# Side-chain requirements for a nanobody against Cys-tRNA deacylase

The target was bacterial Cys-tRNA(Pro)/Cys-tRNA(Cys) deacylase, an editing enzyme that removes cysteine from charged tRNA. The site considered here was made up of helices with adjoining loops and strands, and presented a mixture of charged, polar and nonpolar side chains.

Target sequence: MKKTNAMRILESAHIPYETASYDDDGEHELGRGAAEALAKKIGVDPKLVFKTIVMRTETKELCVFCESAMREINLKKARTAAGAKEIEPVKPDELLQLTGYVRGGCSPLGMKRKYRTFIDTCALDCEKIYISAGVRGEQIIIKPDDLIKACDALVCDLAL

The binder was a nanobody (VHH) of 119 residues, with the starting sequence: EVQLVESGGGLVKPGGSLRLSCAASGFTLGLRDMAWFRQAPGKEREFVSKIEGLGSTEYADSVKGRFTISRDNAKNSLYLQMNSLRAEDTAVYYCARVNRNYGPPEYIWGQGTLVTVSS

Folding the sequences together gives this model.
């Protein structure tokens, strides 16, 4: 298995992690439920799988949000957390240019640039969580406290 | 491994003061809701004080104005300053991490530290 940018960041910071692989058959799940389907393939509680959503503010700032597969982001809470008047998800075909990641392989770690990162409070109820390793078919298993440190993230209530 | 270790208990006269400490390991204390509870002999464990990850505090009516909860994130520690102590404050005091899953709270407990308020 090749080391991803996300893995290199964690190793450089001496942060322990594990990995989990799943069969990405070339089908991509668009919209809701992709992270839940991934959790079924790996055989884990979907509340432990965290999706990474990149959003753009009215000032064109990009912000990264991590949310459990069991939750949806409340846009009012997200813009409040970012201190923004308006916020919206970036379009899927912008993701590669903006982050260096493709949809289904977007990690909160190792993007092309540093963006403010926000993680939902529900992560703190988990001993370990699953995030993308930065490629489809690979997950990083990490303590939420360590992810928060690695991303320099703000923890906030983001869910509907 | 999550651990909470309380210290600072002891014997004190009515009207006196004590400061309890709780050292946390295995997690970042400043990111969680943390609480103090106490249990007098033969009684149920009762809520004393809570500090939320965002800093809001809450106190049982019986201790308001006398007790102050605080934390030091650099030391990963929680504190309870207890002033104007009374005999009824005699109890084993427990530090707790509060997990909130949108239902009844769940707790991870320390071993406790004994406070005795007596002449």
């Amino acid at each position: 298995m090749k080391k991803t940018n996300a893995m290199r960041i964690l190793e450089s910071a001496h942060i322990p992690y594990e990995t989990a692989s799943y069969d990405d058959d070339g089908e991509h799940e668009l919209g809701r439920g992709a992270a839940e389907a991934l959790a079924k393939k790996i055989g884990v509680d979907p509340k432990l799988v965290f999706k990474t959503i990149v959003m753009r503010t009215e000032t064109k700032e990009l912000c990264v949000f991590c949310e459990s597969a069991m939750r949806e982001i409340n846009l009012k809470k997200a813009r409040t957390a970012a201190g923004a008047k308006e916020i919206e998800p970036v379009k899927p075909d912008e993701l590669l240019q903006l982050t260096g990641y493709v949809r289904g392989g977007c990690s909160p770690l190792g993007m092309k640039r540093k963006y403010r990162t926000f993680i939902d409070t529900c992560a703190l109820d988990c001993e370990k969580i699953y995030i993308s390793a930065g490629v489809r078919g690979e997950q990083i298993i990490i303590k939420p406290d360590d992810l928060i440190k690695a991303c320099d993230a703000l923890v906030c209530d983001l869910a509907l | 491994e999550v651990q909470l270790v309380e210290s600072g208990g002891g014997l004190v006269k009515p009207g006196g003061s004590l400061r309890l400490s709780c050292a946390a390991s295995g997690f970042t204390l400043g990111l969680r809701d943390m609480a103090w509870f106490r249990q007098a002999p033969g009684k149920e464990r009762e809520f004393v004080s809570k500090i939320e990850g965002l800093g809001s505090t809450e106190y049982a009516d019986s201790v308001k104005g006398r007790f102050t909860i605080s934390r030091d994130n650099a030391k990963n520690s929680l504190y309870l300053q207890m002033n104007s102590l009374r005999a009824e404050d005699t109890a084993v005091y427990y530090c707790a991490r509060v997990n909130r899953n949108y239902g009844p709270p769940e707790y991870i407990w320390g071993q406790g530290t004994l406070v005795t308020v007596s002449s």

All structures and outcomes reported here came from a structure prediction model rather than measurement, and real binding may differ. Each variant was compared with the working design, meaning the best design up to that point. Residues were numbered sequentially along each chain, not by an antibody scheme. All replacements lay in the binder's complementarity-determining regions (CDRs), and residues belong to the binder unless assigned to the target.

## The CDR1 and CDR3 loops

The first variant, L31S+N101H, altered both CDR1 and CDR3. The starting design could not be placed reliably on the target, so neither original residue had assignable contacts. Predicted binding by the variant trailed that of the working design. Its placement was also uncertain, and the effect of losing a nonpolar leucine could not be separated from that of adding histidine.

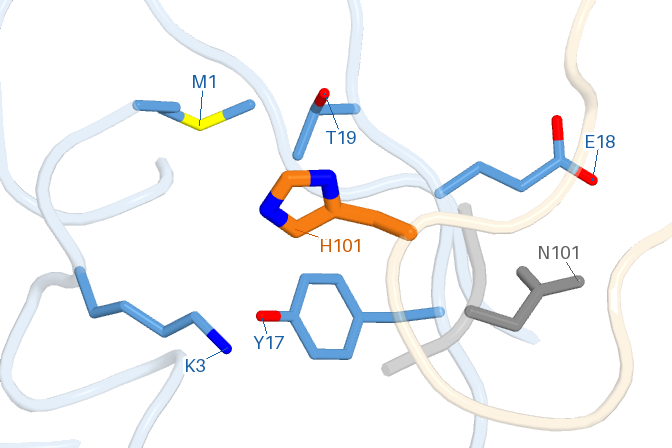
N101H near target M1, K3, Y17, E18 and T19, with the earlier binder overlaid on the variant's pose, the old side chain in gray, the new one in orange and target residues in blue. In every panel, a dashed line is a polar contact in that particular model; the text follows the consensus of the predictions, so the two can differ.

R100Y exchanged a positively charged CDR3 residue with no defined partner for an aromatic one. In the computed comparison of binding, the advantage went to the working design. No dependable pose emerged to explain the difference.

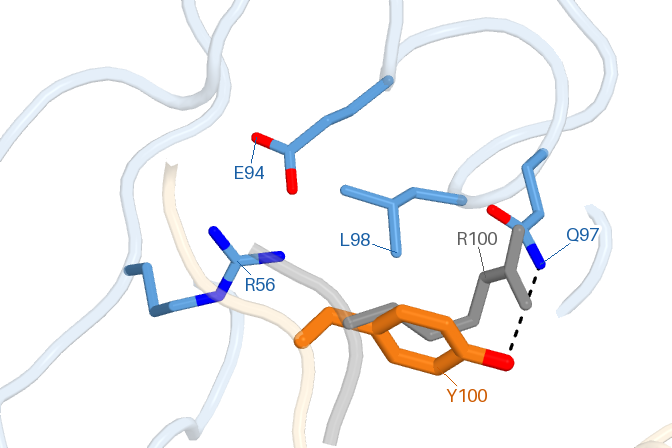
R100Y near target R56, E94, Q97 and L98, with the earlier binder overlaid on the variant's pose.

F27L replaced a CDR1 phenylalanine, whose contacts were likewise unknown, with a smaller aliphatic side chain. With this replacement, the binder's modelled hold on the target loosened. The complex remained ill defined, but phenylalanine here often supports the fold of CDR1, and leucine may have done so less well.

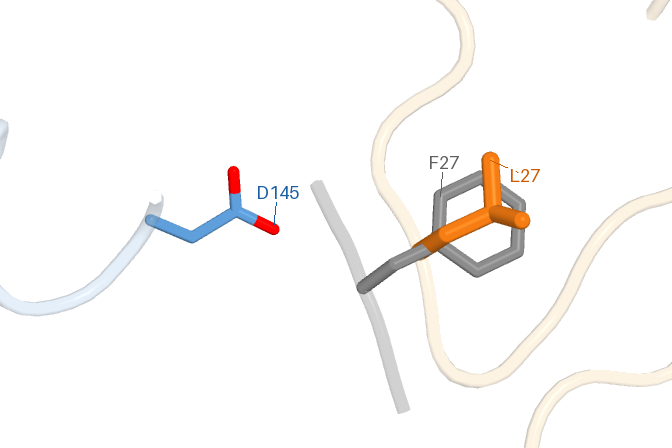
F27L beside target D145.

D33V+N101R removed a negative charge from CDR1 and added a positive one to CDR3, at positions without established partners. What the pair produced was weaker predicted binding. The binder again had no settled orientation, and the loss could not be assigned to either replacement.

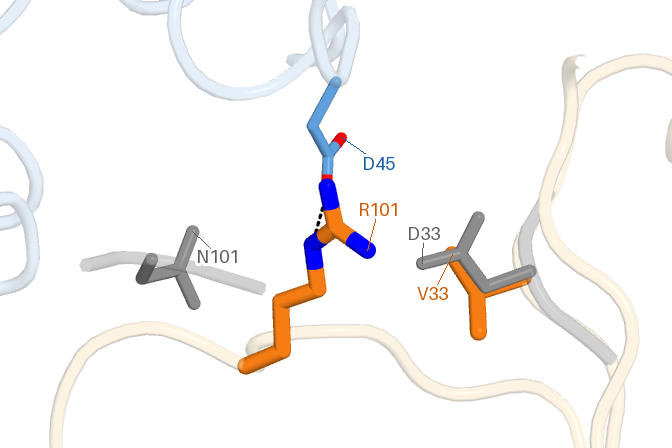
D33V+N101R with target D45, the earlier binder being overlaid on the variant's pose.

R32Y+N101R in effect moved an arginine from CDR1 to CDR3, preserving the net charge; the contacts of both original residues were undetermined. According to the model, this probably impaired recognition of the target. The geometry was too uncertain to suggest why.

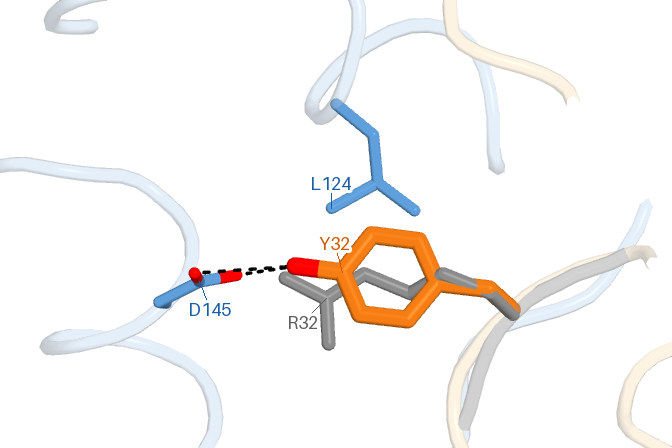
R32Y near target L124 and D145, with the earlier binder overlaid on the variant's pose.

N101I changed the same CDR3 asparagine alone, substituting a branched hydrocarbon for its amide. Swapping in isoleucine was expected to leave the nanobody a weaker binder. Lost hydrogen-bonding capacity was a possible cause, although there was no trustworthy pose to support it. None of these replacements was carried forward.

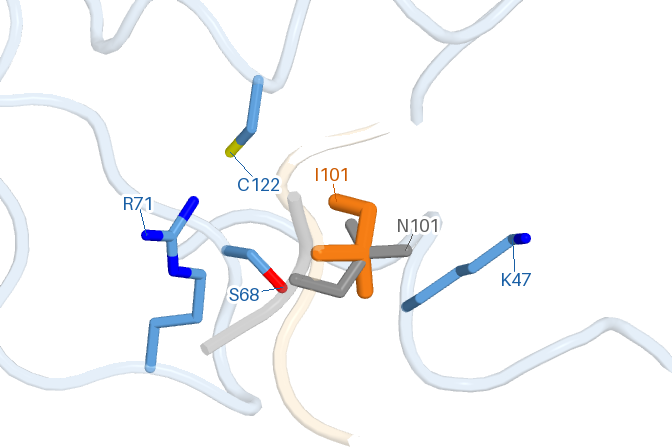
N101I near target K47, S68, R71 and C122, with the earlier binder overlaid on the variant's pose.

## Position 53 in CDR2

G53R introduced a long, positively charged side chain where the starting design had a glycine with no assignable contacts. Predicted binding by this variant far surpassed that of the working design. The binder now adopted a defined pose, in which R53 formed a salt bridge with target D125, lay against target T121 and hydrogen-bonded to that residue's backbone. Arginine can reach both a carboxylate and a backbone carbonyl, and it probably supplied an anchor that glycine could not. The G53R variant became the working design.

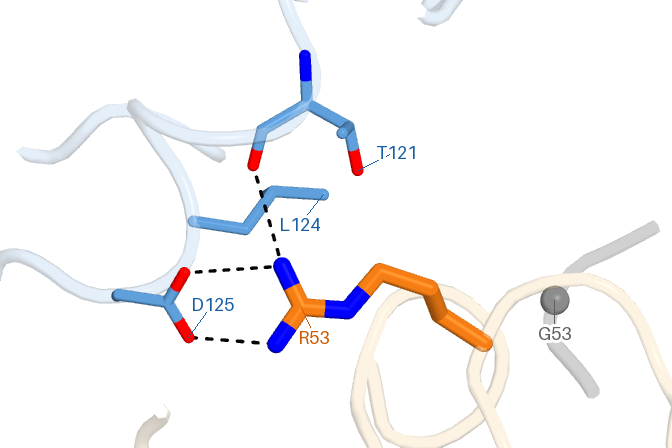
G53R with target T121, L124 and D125.

## CDR3 and the edge of CDR1

R100N+N101R reversed the order of two CDR3 residues. R100 had rested against target D125 and hydrogen-bonded to it through its own backbone, while N101 had only grazed target K47. On predicted binding, the working design held the advantage. N100 made marginal contact with target D125, as did R101 with target T121 and D125, and a salt bridge between R97 and target E127 disappeared. The relocated arginine apparently offered nothing to offset these losses.

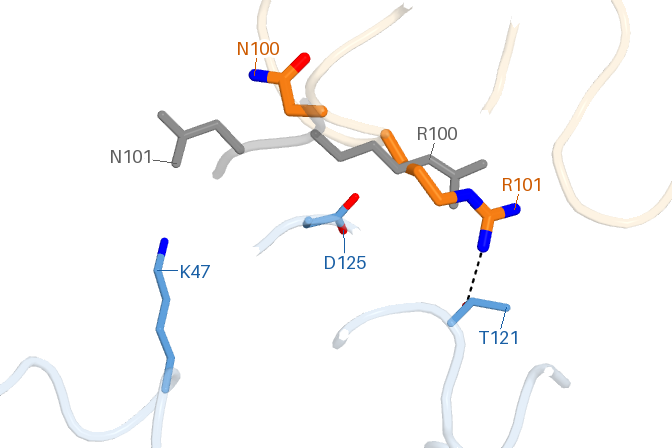
R100N+N101R with target K47, T121 and D125.

R97H shortened the residue at the base of CDR3 that formed the salt bridge with target E127. With histidine there, the computed hold on the target slackened. H97 had no persistent contact, the binder shifted, and R32 lost its hydrogen bond to the backbone of target L124. New packing appeared, between L54 and target T121 and between Y102 and target K47, but seemingly did not make up for the reach and charge of arginine.

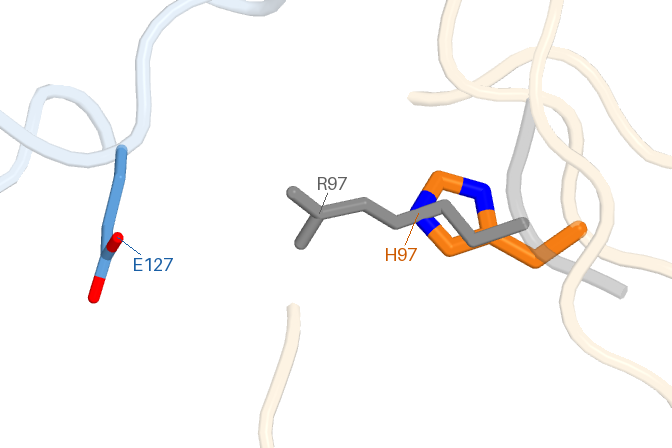
R97H with target E127.

F27R placed a charge at the CDR1 position where phenylalanine lightly brushed target D145. The result was much weaker predicted binding, and the binder could no longer be placed with confidence. So slight a contact could hardly explain the effect. Since leucine had also been unfavorable, the aromatic ring more plausibly served to organize CDR1.

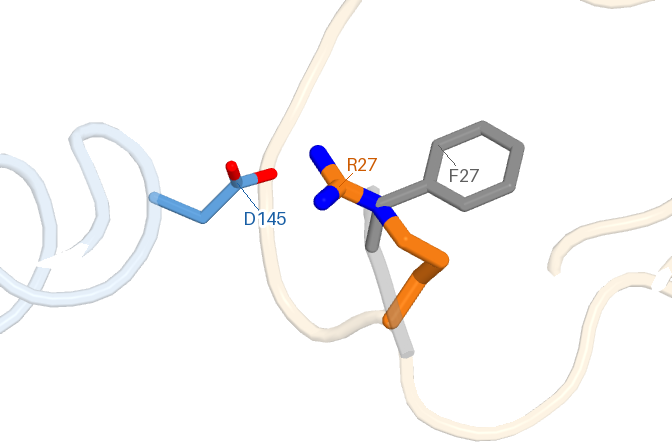
F27R near target D145, with the variant overlaid on the earlier design's pose.

N99R lengthened a CDR3 residue that lay at the limit of contact with target L124, D125 and E127. The model indicated that recognition of the target was probably impaired. Despite the nearby carboxylates, R99 found no stable partner, and the backbone hydrogen bond from R100 to target D125 was lost, although L54 gained packing against target T121 and Y102 against target K47. The larger side chain may have disturbed the loop's approach to the target. The working design still carried G53R alone.

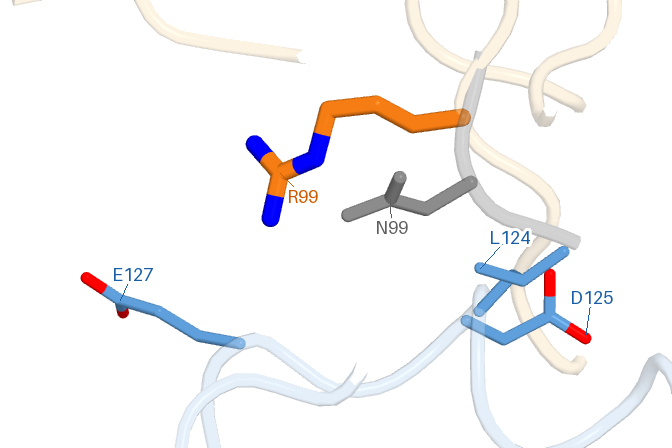
N99R with target L124, D125 and E127.

V98I+R100S enlarged a valine that skimmed target D125 and shortened the arginine that lay against that aspartate and bonded to it through the backbone. The computed comparison of binding favored the variant, which became the working design. I98 had no lasting target contact and S100 only just reached target D125, so the gains arose elsewhere. N99 settled against target D125, the N101 backbone hydrogen-bonded to target R71, and R53 bonded to the backbone of target V155.

In exchange, R53 gave up its hydrogen bond to target T121 and its salt bridge with target D125, and R97 lost its bridge with target E127. A better seating of CDR3 may have outweighed these interactions, though neither replacement could be credited separately.

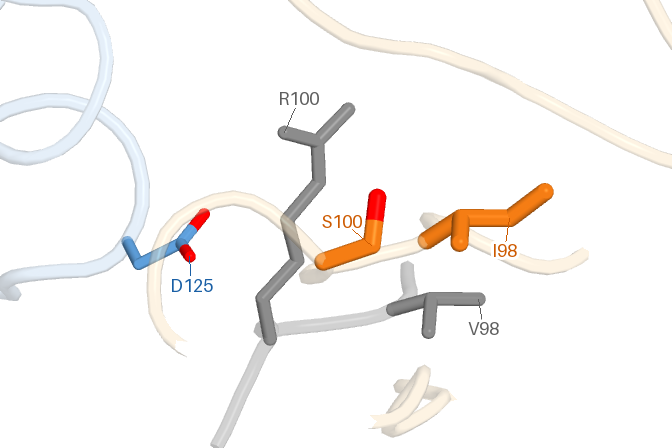
V98I+R100S with target D125.

## The tip and base of CDR3

Y102M replaced a tyrosine that nestled against target K47, R71 and C122, hydrogen-bonded to target S68 and bonded through its backbone to target D125. Swapping in methionine left a far weaker binder in the prediction. M102 retained only the packing against target K47, N101 lost its packing against target T121, and R53 returned from target V155 to its earlier partners. A narrow, flexible side chain probably could not cover the surface occupied by the ring.

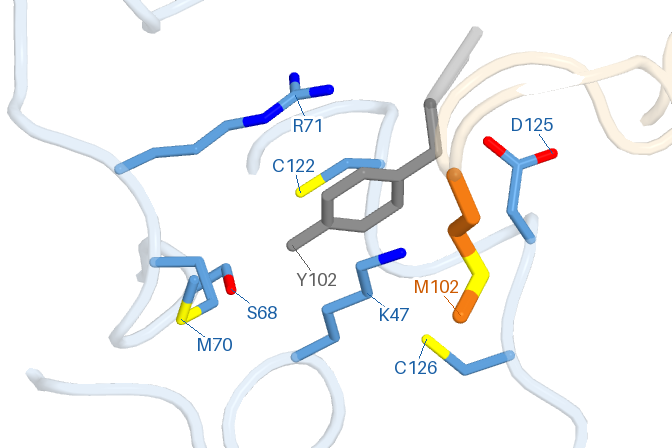
Y102M among target K47, S68, M70, R71, C122, D125 and C126.

R97F put an aromatic ring in place of an arginine that now made only glancing contact with target L124 and D125. Modelled binding heavily favored the working design. F97 did not engage the target steadily, and the pose shifted. L31 gained contact with target I148, while R53 left target V155 for target T121 and L124. In CDR3, N99 lost its packing against target D125 and N101 its bond to target R71, suggesting that R97 helped to position the loop.

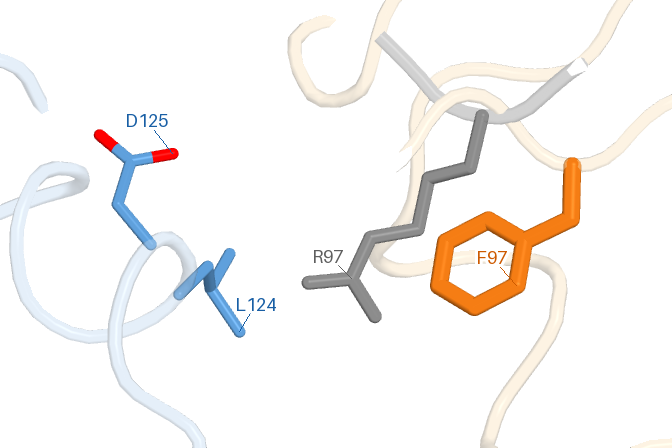
R97F with target L124 and D125.

R97T replaced the same lightly contacting arginine with a small, polar, branched residue. The predicted hold on the target loosened greatly, and no reliable pose remained. Direct contacts did not account for a loss of this size. Together with the histidine and phenylalanine variants, it pointed to a structural role requiring arginine's length or charge, and R97 was retained.

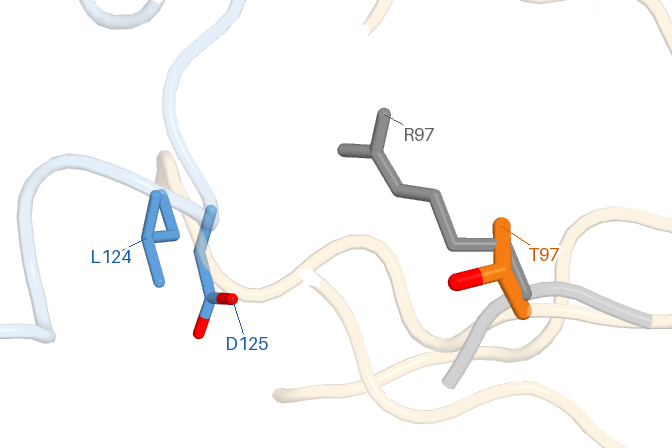
R97T near target L124 and D125, with the variant overlaid on the earlier design's pose.

Y102W enlarged the ring that lay against target K47, R71 and C122, and removed the hydroxyl available for bonding to target S68. What this produced was tighter predicted binding. W102 packed against target K47, S68, M70, R71, C122 and D125, and hydrogen-bonded to the backbone of target C122. The preference for tryptophan over tyrosine, and for tyrosine over methionine, suggested that this patch suited a broad, flat side chain bearing a hydrogen-bond donor. Y102W was added to the working design.

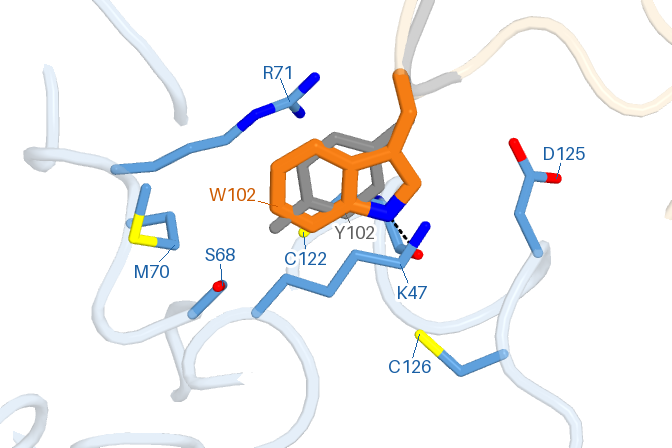
Y102W among target K47, S68, M70, R71, C122, D125 and C126.

## The arginines facing target L124

R32Y, now made alone, replaced a CDR1 arginine that lay along target L124, hydrogen-bonded to its backbone and formed a salt bridge with target D145. By the model's account, recognition of the target was probably severely impaired. The variant had no well-defined position on the target. Tyrosine could offer packing but no positive charge, and presumably could not link the two target residues as arginine had. This agreed with the earlier result for R32Y+N101R.

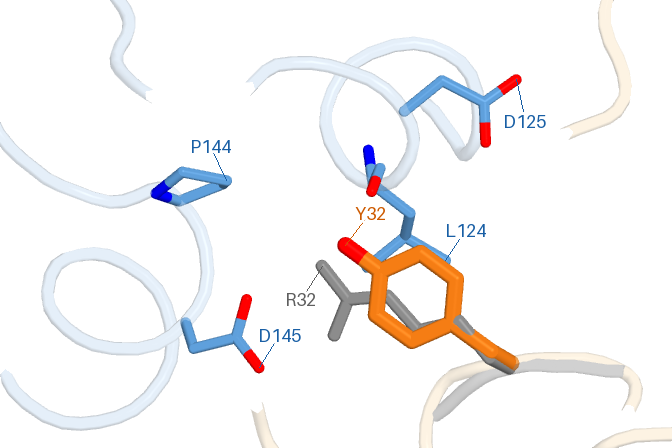
R32Y near target L124, D125, P144 and D145, with the variant overlaid on the earlier design's pose.

R97P removed an arginine that, in the current working design, hydrogen-bonded to the backbone of target L124. Introducing proline was predicted to leave a much weaker binder. P97 made no sustained contact, N101 lost both its packing against target T121 and its bond to that residue's backbone, and W102 drew away from target M70. These distant losses again suggested that R97 supported the arrangement of CDR3, with proline's restricted backbone a possible further burden. Neither R32Y nor R97P was kept.

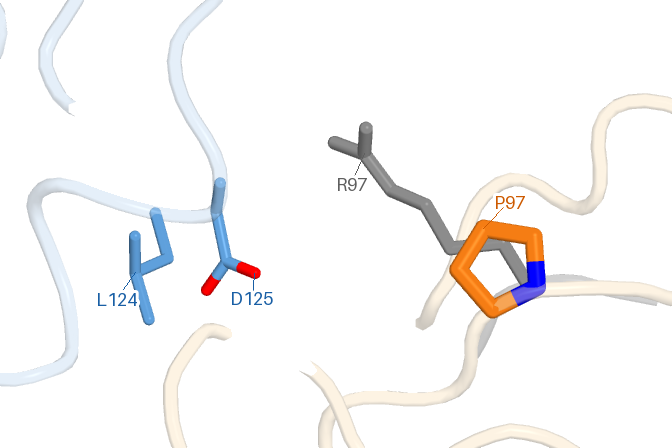
R97P with target L124 and D125.

## The interface as a whole

The best design overall carried G53R+V98I+R100S+Y102W. Its predicted binding was far stronger than that of the starting design, and its interface was modelled with confidence.

Final sequence: EVQLVESGGGLVKPGGSLRLSCAASGFTLGLRDMAWFRQAPGKEREFVSKIERLGSTEYADSVKGRFTISRDNAKNSLYLQMNSLRAEDTAVYYCARINSNWGPPEYIWGQGTLVTVSS

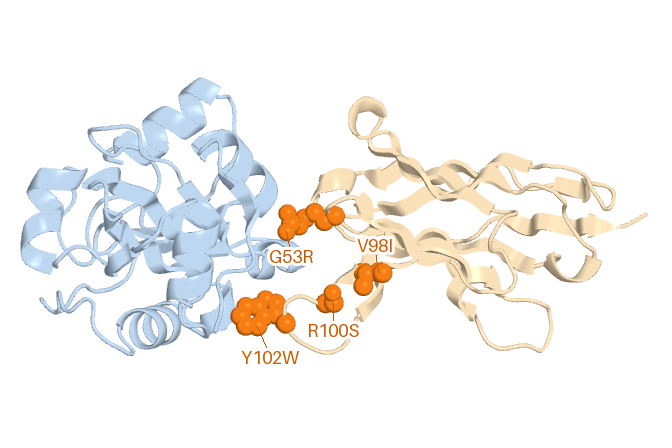
The whole final complex, with the target in pale blue, the binder in pale orange and the side chains that differ from the start as orange spheres.

The modelled interface centered on the target segment from T121 to D125. In CDR3, N99 lay against target D125 and the S100 backbone hydrogen-bonded to it. N101 packed against target T121, C122 and D125 and formed hydrogen bonds with target R71, T121 and D125, while W102 covered the adjoining patch. In CDR1, T28 hydrogen-bonded to target D145, L31 rested on target L124, and R32 engaged both.

The predictions therefore favored a large aromatic residue at binder position 102, with tryptophan the best of those examined, preceded by compact polar residues at 99 to 101; serine at 100 was favored in combination with isoleucine at 98. They also favored arginine at 32, 53 and 97, all of which ultimately bonded to the target backbone: R32 and R97 at target L124, and R53 at target V155. Phenylalanine was preferred at 27, probably for loop support. The changes to avoid, on these predictions, were giving up the ring at 102 or the arginine at 32, adding arginine at 99 or 101 merely because acidic target residues lay nearby, and treating F27 or R97 as dispensable because they touched the target so little.